# Nanobody substitutions against a Sphingomonadaceae GST domain protein

The target is a glutathione S-transferase N-terminal domain-containing protein from Sphingomonadaceae.

Target sequence: MNMSEFRPVLYLKASCPFCLKVAAFLCEADLLDGCDMREFWPGDEREQPIRAELAAHLETVTLPAMQYAPDAYMTESDAIIQHFAEQSGIDPDALPFFQYVVSGPMRRMREQFMEIRRLSQEAVPVA

Starting nanobody, numbered sequentially like the target rather than by an antibody scheme: QVQLQESGGGLVQAGGSLRLSCTTSGRFDGGGLVSWFRQAPGEEREFVGAIDWVDDYTYYADSVKGRFTISRDNAKNTFYLQMNSLKTEDTAVYYCAASSDVMDDDPKLYAYWGQGTQVTVSS

Backbone model:
Amino acid sequence: MNMSEFRPVLYLKASCPFCLKVAAFLCEADLLDGCDMREFWPGDEREQPIRAELAAHLETVTLPAMQYAPDAYMTESDAIIQHFAEQSGIDPDALPFFQYVVSGPMRRMREQFMEIRRLSQEAVPVA
Amino acid sequence: QVQLQESGGGLVQAGGSLRLSCTTSGRFDGGGLVSWFRQAPGEEREFVGAIDWVDDYTYYADSVKGRFTISRDNAKNTFYLQMNSLKTEDTAVYYCAASSDVMDDDPKLYAYWGQGTQVTVSS
Repeated sequence: MNMSEFRPVLYLKASCPFCLKVAAFLCEADLLDGCDMREFWPGDEREQPIRAELAAHLETVTLPAMQYAPDAYMTESDAIIQHFAEQSGIDPDALPFFQYVVSGPMRRMREQFMEIRRLSQEAVPVA
Repeated sequence: QVQLQESGGGLVQAGGSLRLSCTTSGRFDGGGLVSWFRQAPGEEREFVGAIDWVDDYTYYADSVKGRFTISRDNAKNTFYLQMNSLKTEDTAVYYCAASSDVMDDDPKLYAYWGQGTQVTVSS
């Protein structure tokens, strides 16, 4: 199978904001239908099989992840987006909904998570 | 995708100061973390501090808080670790690391790493 015919497999964790970022880009770019989607909720029956598959190919298992070719896997939402942008010629900076998501809600969610992390470190729960 | 290079390590006497640099290439479209880790011989990598790419919010490990400061210079695509009041226990190889998809201080979650720069603090 050559690389241009391989149908990418996207691995997504539900409620993950970085997975939302990838999905938003692919949806607005009209590339989502070209991908196979494997999604799980934390703790459901799909999580362990997905993480086990990724662990066989990746040193770091984080979501989102993608299989973009036979035996070729990657992580990092920005790298996944760049992969599709380079192949399609679509500029993520030119997509208004994607830019709204990235520069607004995504930034606020990250800021809130980092604040919760900081407050949890100050409280120092039982180790 | 993202490439990192540390510089600025060296030998310094206790009580002294040193500034490390992490030059970055590539893109963080939705925000990311650049973090510093360190590893002394025979020990696991230890989180030192992080800076959010977008809003410059910083975090530090308790062991360095008040002595180390992380900053950036967007014009040079460079992040700095300013280390003051150095102690012999600060001796380690220092690494910068980055990820667009991390909100934590766990080194296993970072996708991109520099090669490290040695800092040796003599008494």

All structures and effects on binding here are computed predictions, presumably reasonable estimates but not measurements.

## Asp104Gln

Predicted binding is weaker with Asp104Gln. In the parent sequence, Asp104 in the binder's CDR3 forms a salt bridge with target Arg117. Glutamine is polar but uncharged, so losing that pairing is the likely cause, although the mutant cannot be placed reliably on the target.

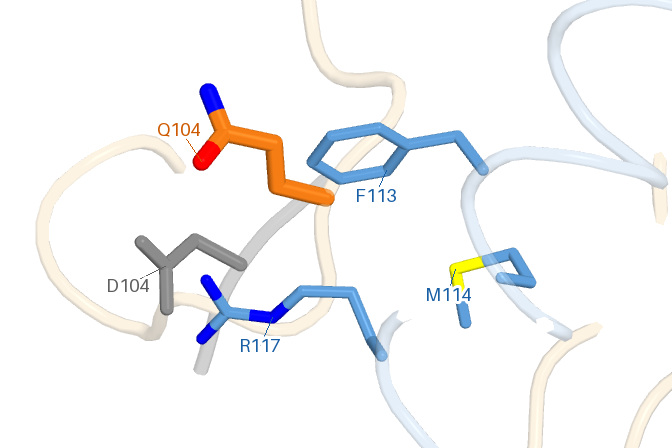
Asp104Gln, with the old side chain in gray, the new one in orange, and target Phe113, Met114 and Arg117 in blue. Only one of the repeated predictions is pictured each time, with dashes for its possible hydrogen bonds; the text counts only contacts that most of the models share.

## Tyr112Arg

Tyr112Arg is predicted to diminish binding. The CDR3 tyrosine rests against target Glu76, which might seem a natural partner for arginine. The mutant's pose is too uncertain to show any such pairing, and the flat ring may simply fit here better than a flexible, charged chain.

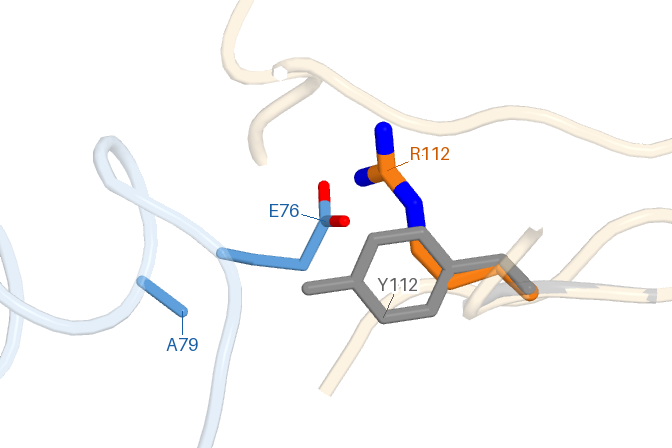
Tyr112Arg, overlaid on the parent's pose, with target Glu76 and Ala79.

## Val54Asp

Val54Asp is predicted to boost binding greatly, and this mutant becomes the parent sequence. Valine at this CDR2 position has no consistent contact with the target, whereas aspartate forms a salt bridge with target Arg110, already a partner of binder Asp52. Binder Tyr59 also gains contact with target Phe113. The improvement probably comes from turning an idle hydrophobic side chain into a charge partner for the arginine.

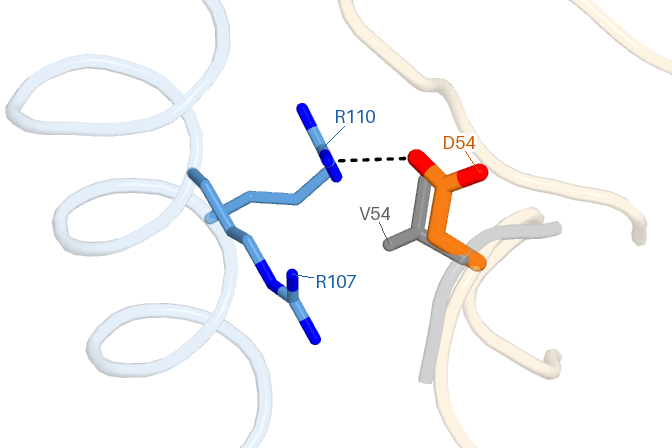
Val54Asp with target Arg107 and Arg110.

## Asp55Ser

Asp55Ser leaves predicted binding about the same and is not carried forward. Asp55 in CDR2 forms a salt bridge with target Arg107 but also lies near the negative charge of target Glu111. Serine only grazes both, so an attraction and a repulsion may be removed together, with little net effect.

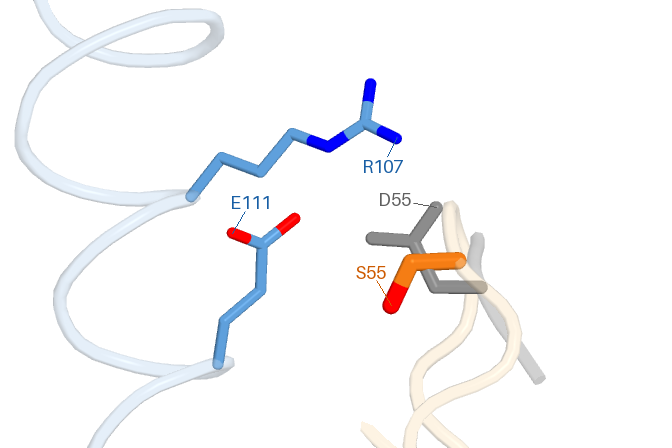
Asp55Ser with target Arg107 and Glu111.

## Asp104Ile

With Asp104Ile, predicted binding is much weaker. A branched hydrocarbon cannot replace the aspartate's salt bridge to target Arg117, and no dependable binding arrangement emerges. Together with the glutamine mutant, this suggests that the position needs its negative charge.

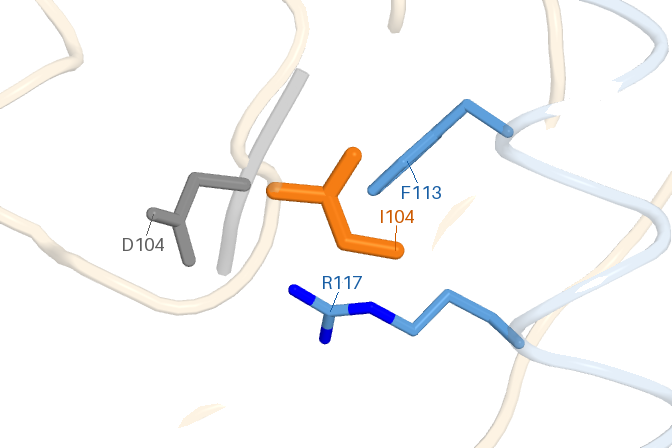
Asp104Ile, overlaid on the parent's pose, with target Phe113 and Arg117.

## Ala50Val + Asp105Gly

Ala50Val + Asp105Gly is predicted to diminish binding sharply. In the parent sequence, Ala50 in CDR2 just brushes target Met114, while Asp105 in CDR3 forms a salt bridge with target Arg117. Glycine removes that charge and may loosen the loop, and valine may crowd its surroundings. The mutant's placement is uncertain, and the effects of the two substitutions cannot be separated.

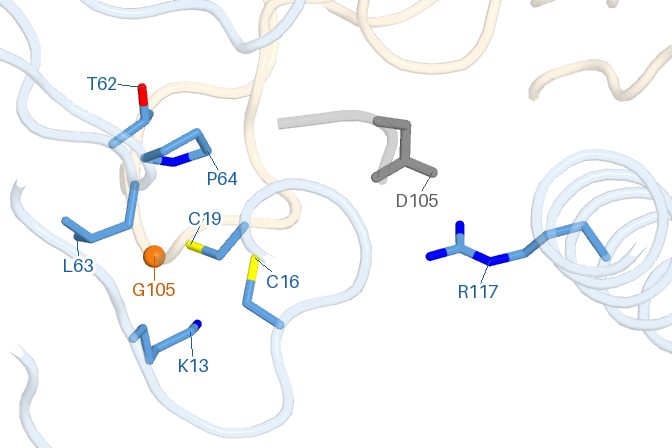
Asp105Gly, overlaid on the parent's pose, with target Lys13, Cys16, Cys19, Thr62, Leu63, Pro64 and Arg117.

## Leu109Trp

Predicted binding is far weaker for Leu109Trp. This CDR3 leucine makes only glancing contact with target Thr62, too little to explain so large a loss. The bulky indole may not fit or may disturb CDR3, but there is no trustworthy pose to confirm either idea.

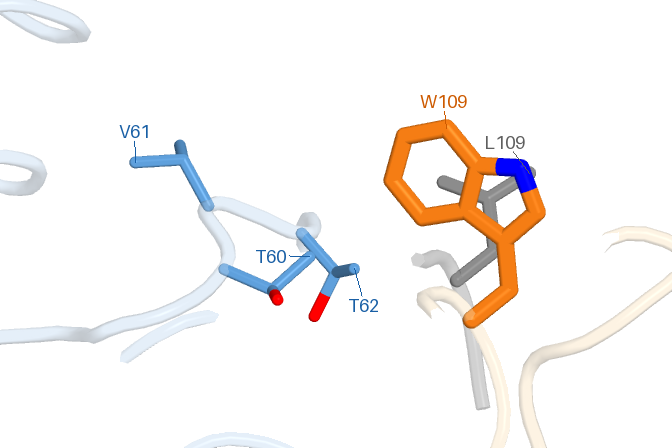
Leu109Trp with target Thr60, Val61 and Thr62.

## Arg27Pro

Arg27Pro makes predicted binding weaker. Arg27 in CDR1 forms a salt bridge with target Asp93, while proline makes no lasting contact. Elsewhere, binder Leu33 loses its packing against target Arg110, and binder Asp104 loses its salt bridge to target Arg117. The cost may therefore combine the missing charge with a shift in how the nanobody sits.

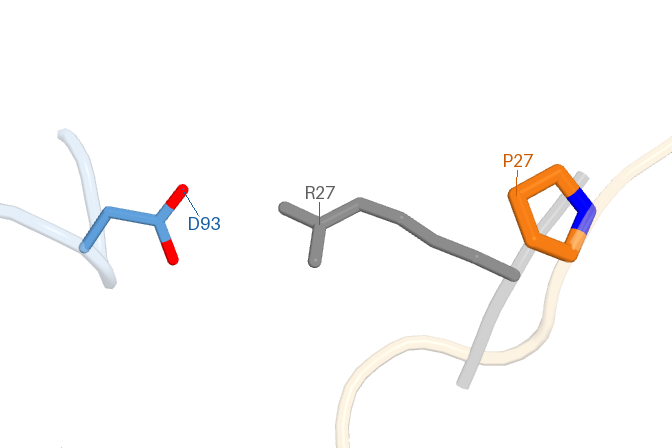
Arg27Pro with target Asp93.

## Gly31Glu

Gly31Glu is predicted to diminish binding greatly. Gly31 in CDR1 lightly touches target Lys21, Asp78 and Arg110. Glutamate reaches further into the target, packing against Met106, hydrogen bonding to the backbone of Arg107 and forming a salt bridge with Arg110.

However, target Arg110 loses both its salt bridge with binder Asp54 and its packing with binder Leu33. The new side chain appears to displace interactions that are worth more than those it adds.

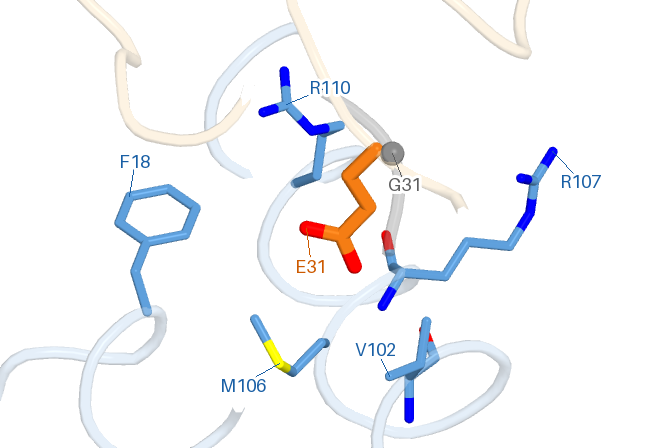
Gly31Glu with target Phe18, Val102, Met106, Arg107 and Arg110.

## Tyr57Glu

For Tyr57Glu, predicted binding is much weaker. The CDR2 tyrosine lies against target Glu111 and Met114. The mutant has no well-defined pose, but glutamate would plausibly give up the ring's packing surface while bringing a like charge toward target Glu111.

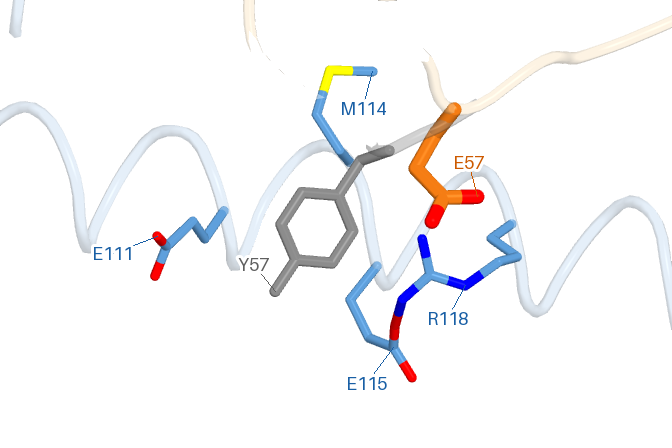
Tyr57Glu with target Glu111, Met114, Glu115 and Arg118.

## Asp104Phe + Lys108His

The CDR3 pair Asp104Phe + Lys108His is predicted to diminish binding severely. Phenylalanine cannot keep the salt bridge to target Arg117, while the replaced lysine only skims target Thr60. The mutant's own contacts are unresolved. Losing binder Asp104 is consistent with the earlier results there, although histidine may also contribute.

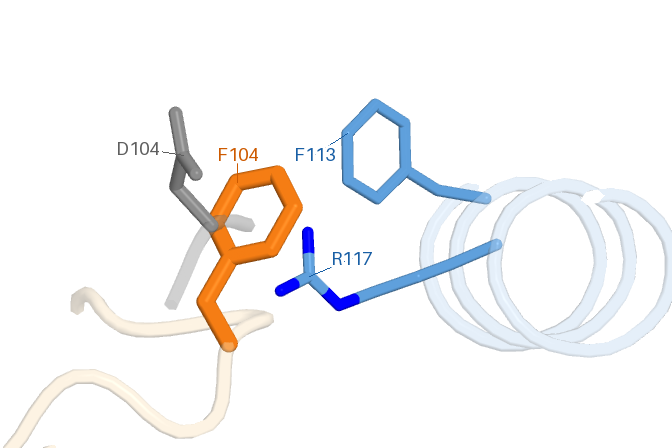
Asp104Phe with target Phe113 and Arg117.

## Tyr59Glu

Tyr59Glu gives far weaker predicted binding. Tyr59 in CDR2 spreads across Phe113, Met114 and Arg117 on a target helix, and with glutamate the complex is no longer modelled with confidence. Despite the nearby arginine, broad aromatic packing seems more useful here than another acid.

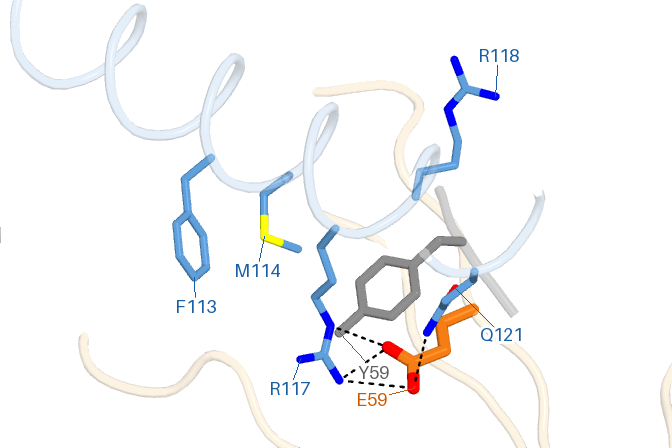
Tyr59Glu with target Phe113, Met114, Arg117, Arg118 and Gln121.

## Ser100Lys + Asp101Trp

Predicted binding is much weaker with Ser100Lys + Asp101Trp. In the parent's CDR3, Ser100 hydrogen bonds to target Glu76 through both backbone and side chain, and rests against target Asp78. Binder Asp101 packs against target Phe18, Glu76 and Ser77, and hydrogen bonds to that serine's backbone and side chain.

The mutant finds no convincing pose. The large side chains probably disrupt this close polar network, outweighing any relief of the repulsion between binder Asp101 and target Glu76, but neither substitution can be blamed alone.

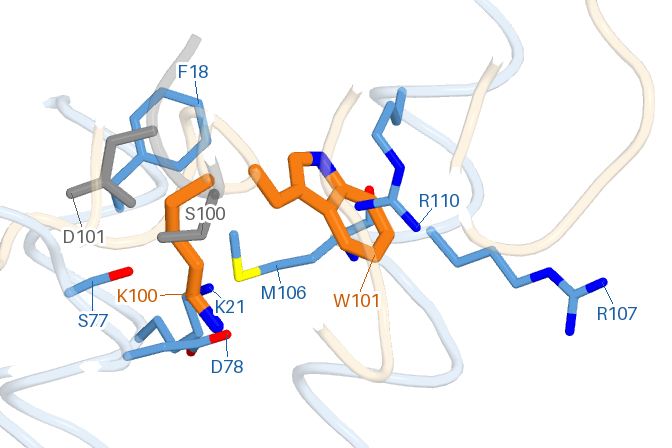
Ser100Lys + Asp101Trp, overlaid on the parent's pose, with target Phe18, Lys21, Ser77, Asp78, Met106, Arg107 and Arg110.

## Asp29Ile

Predicted binding is much stronger with Asp29Ile, which joins Val54Asp in the parent sequence. Asp29 in CDR1 hydrogen bonds through its backbone to target Asp78, but its charge sits close to target Asp93. Isoleucine keeps the backbone bond and packs against target Asp78, Ile81, Pro92 and Phe98. Binder Tyr59 also gains contact with target Arg118.

The substitution likely helps both by removing a repulsion and by covering a largely hydrophobic patch that aspartate suits poorly.

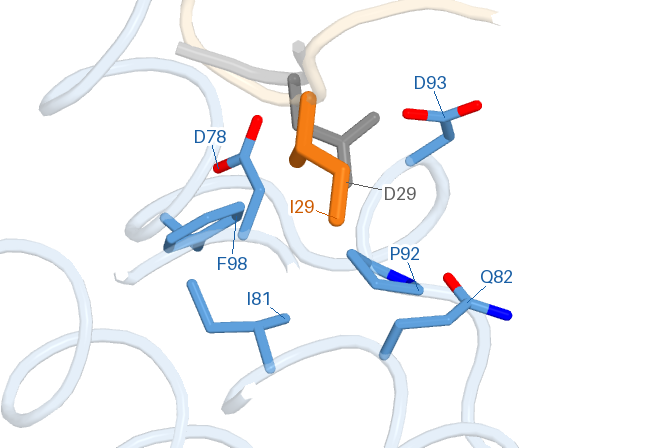
Asp29Ile with target Asp78, Ile81, Gln82, Pro92, Asp93 and Phe98.

## Gly31Asp + Asp54Val

Gly31Asp + Asp54Val is predicted to diminish binding, so the parent sequence stays. The pair moves an acid from CDR2 to CDR1. Where glycine made only light contact, Asp31 packs against target Arg110 and forms a salt bridge with it, while Val54 gives up that bridge and rests against target Arg107.

Binder Ile29 gains contacts with target Lys21, and binder Asp52 with target Met114. Against this, target Arg110 loses its hydrogen bond to the backbone of binder Gly30 and its packing with binder Leu33, and binder Tyr59 leaves target Phe113. Position 54 seems the better place for the acid, although this mutant isolates neither change.

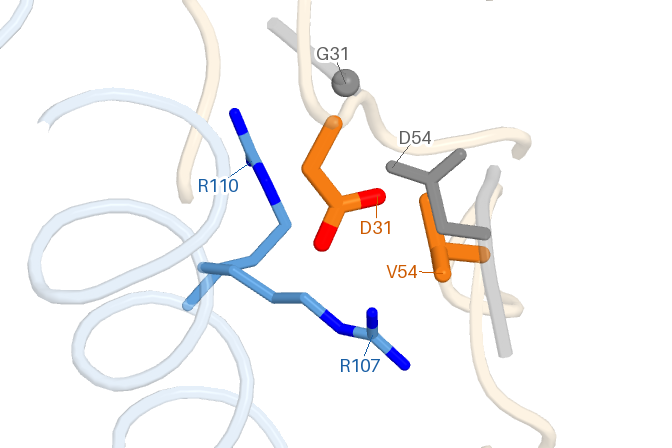
Gly31Asp + Asp54Val with target Arg107 and Arg110.

## Ile29Tyr + Val102Thr

Ile29Tyr + Val102Thr is predicted to boost binding, and both substitutions enter the parent sequence. Tyr29 keeps the backbone bond and packing partners of isoleucine and also reaches target Gln82. In CDR3, Thr102 only grazes target Phe18, as valine does.

Binder Gly30 gains a backbone hydrogen bond to target Asp78, and binder Ser100 gains hydrogen bonds to target Ser77 and the backbone of Asp78. Binder Leu33 and Asp52 lose packing against target Arg110, as does binder Tyr59 against target Phe113. Wider coverage by the ring and a tighter polar network could explain the gain, but neither substitution can take the credit alone.

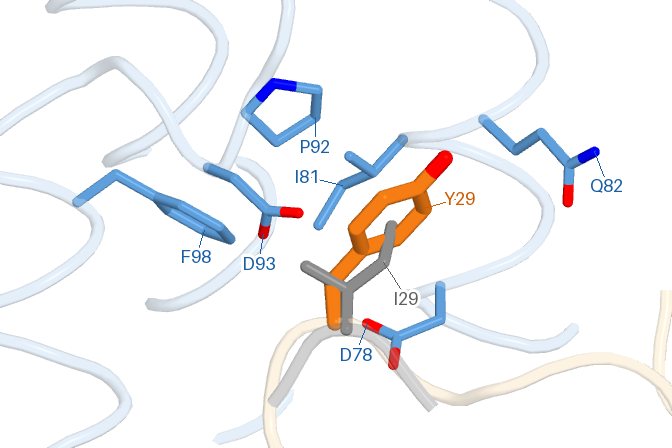
Ile29Tyr with target Asp78, Ile81, Gln82, Pro92, Asp93 and Phe98.

## Asp104Val

Asp104Val makes predicted binding much weaker and is not kept. Valine packs against target Phe113 in place of the salt bridge to target Arg117, while binder Met103 gains contact with target Phe18 and loses it with Met114. The new hydrophobic contact apparently cannot make up for the charge, in line with every other mutant at position 104.

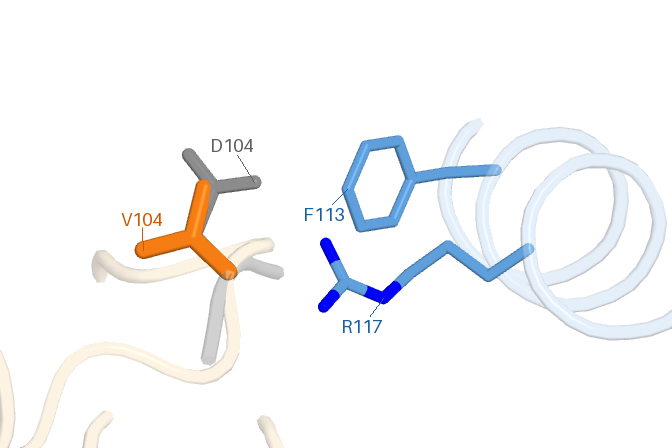
Asp104Val with target Phe113 and Arg117.

## Asp29Tyr + Val54Asp + Val102Thr

The best design overall differs from the start by Asp29Tyr + Val54Asp + Val102Thr. Its predicted binding is much stronger, and its interface is modelled with confidence.

Final sequence: QVQLQESGGGLVQAGGSLRLSCTTSGRFYGGGLVSWFRQAPGEEREFVGAIDWDDDYTYYADSVKGRFTISRDNAKNTFYLQMNSLKTEDTAVYYCAASSDTMDDDPKLYAYWGQGTQVTVSS

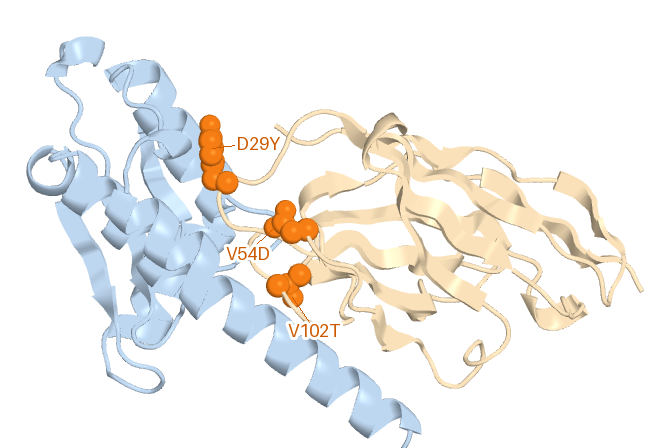
The whole final complex, with the target in pale blue, the binder in pale orange and the side chains that differ from the start as orange spheres.

## What the target wants from a binder

The predictions favor acids facing the target's helical arginines: binder Asp52 and Asp54 for Arg110, and binder Asp104 and Asp105 for Arg117. The evidence is most direct for positions 54 and 104, whereas binder Asp55 can become serine with little change. Along the same helix, they favor aromatic packing by binder Tyr57 and Tyr59 around target Met114, though glutamate is the only alternative tried at either position.

In CDR1, the predictions favor a hydrophobic or aromatic residue at position 29, against target Ile81, Pro92 and Phe98, with tyrosine doing best when accompanied by binder Thr102. They also favor keeping binder Arg27 opposite target Asp93, and glycine at binder position 31. In CDR3, they support the small polar Ser100 and Asp101 against target Glu76 to Asp78, along with the ring of binder Tyr112.

The binder changes they disfavor are removing the charge at 104, placing acids at 29, 31, 57 or 59, and adding bulk at 109 or at 100 and 101 together. A nearby opposite charge is not enough to justify a substitution: the added salt bridge that strengthens predicted binding here is the one that leaves existing contacts intact.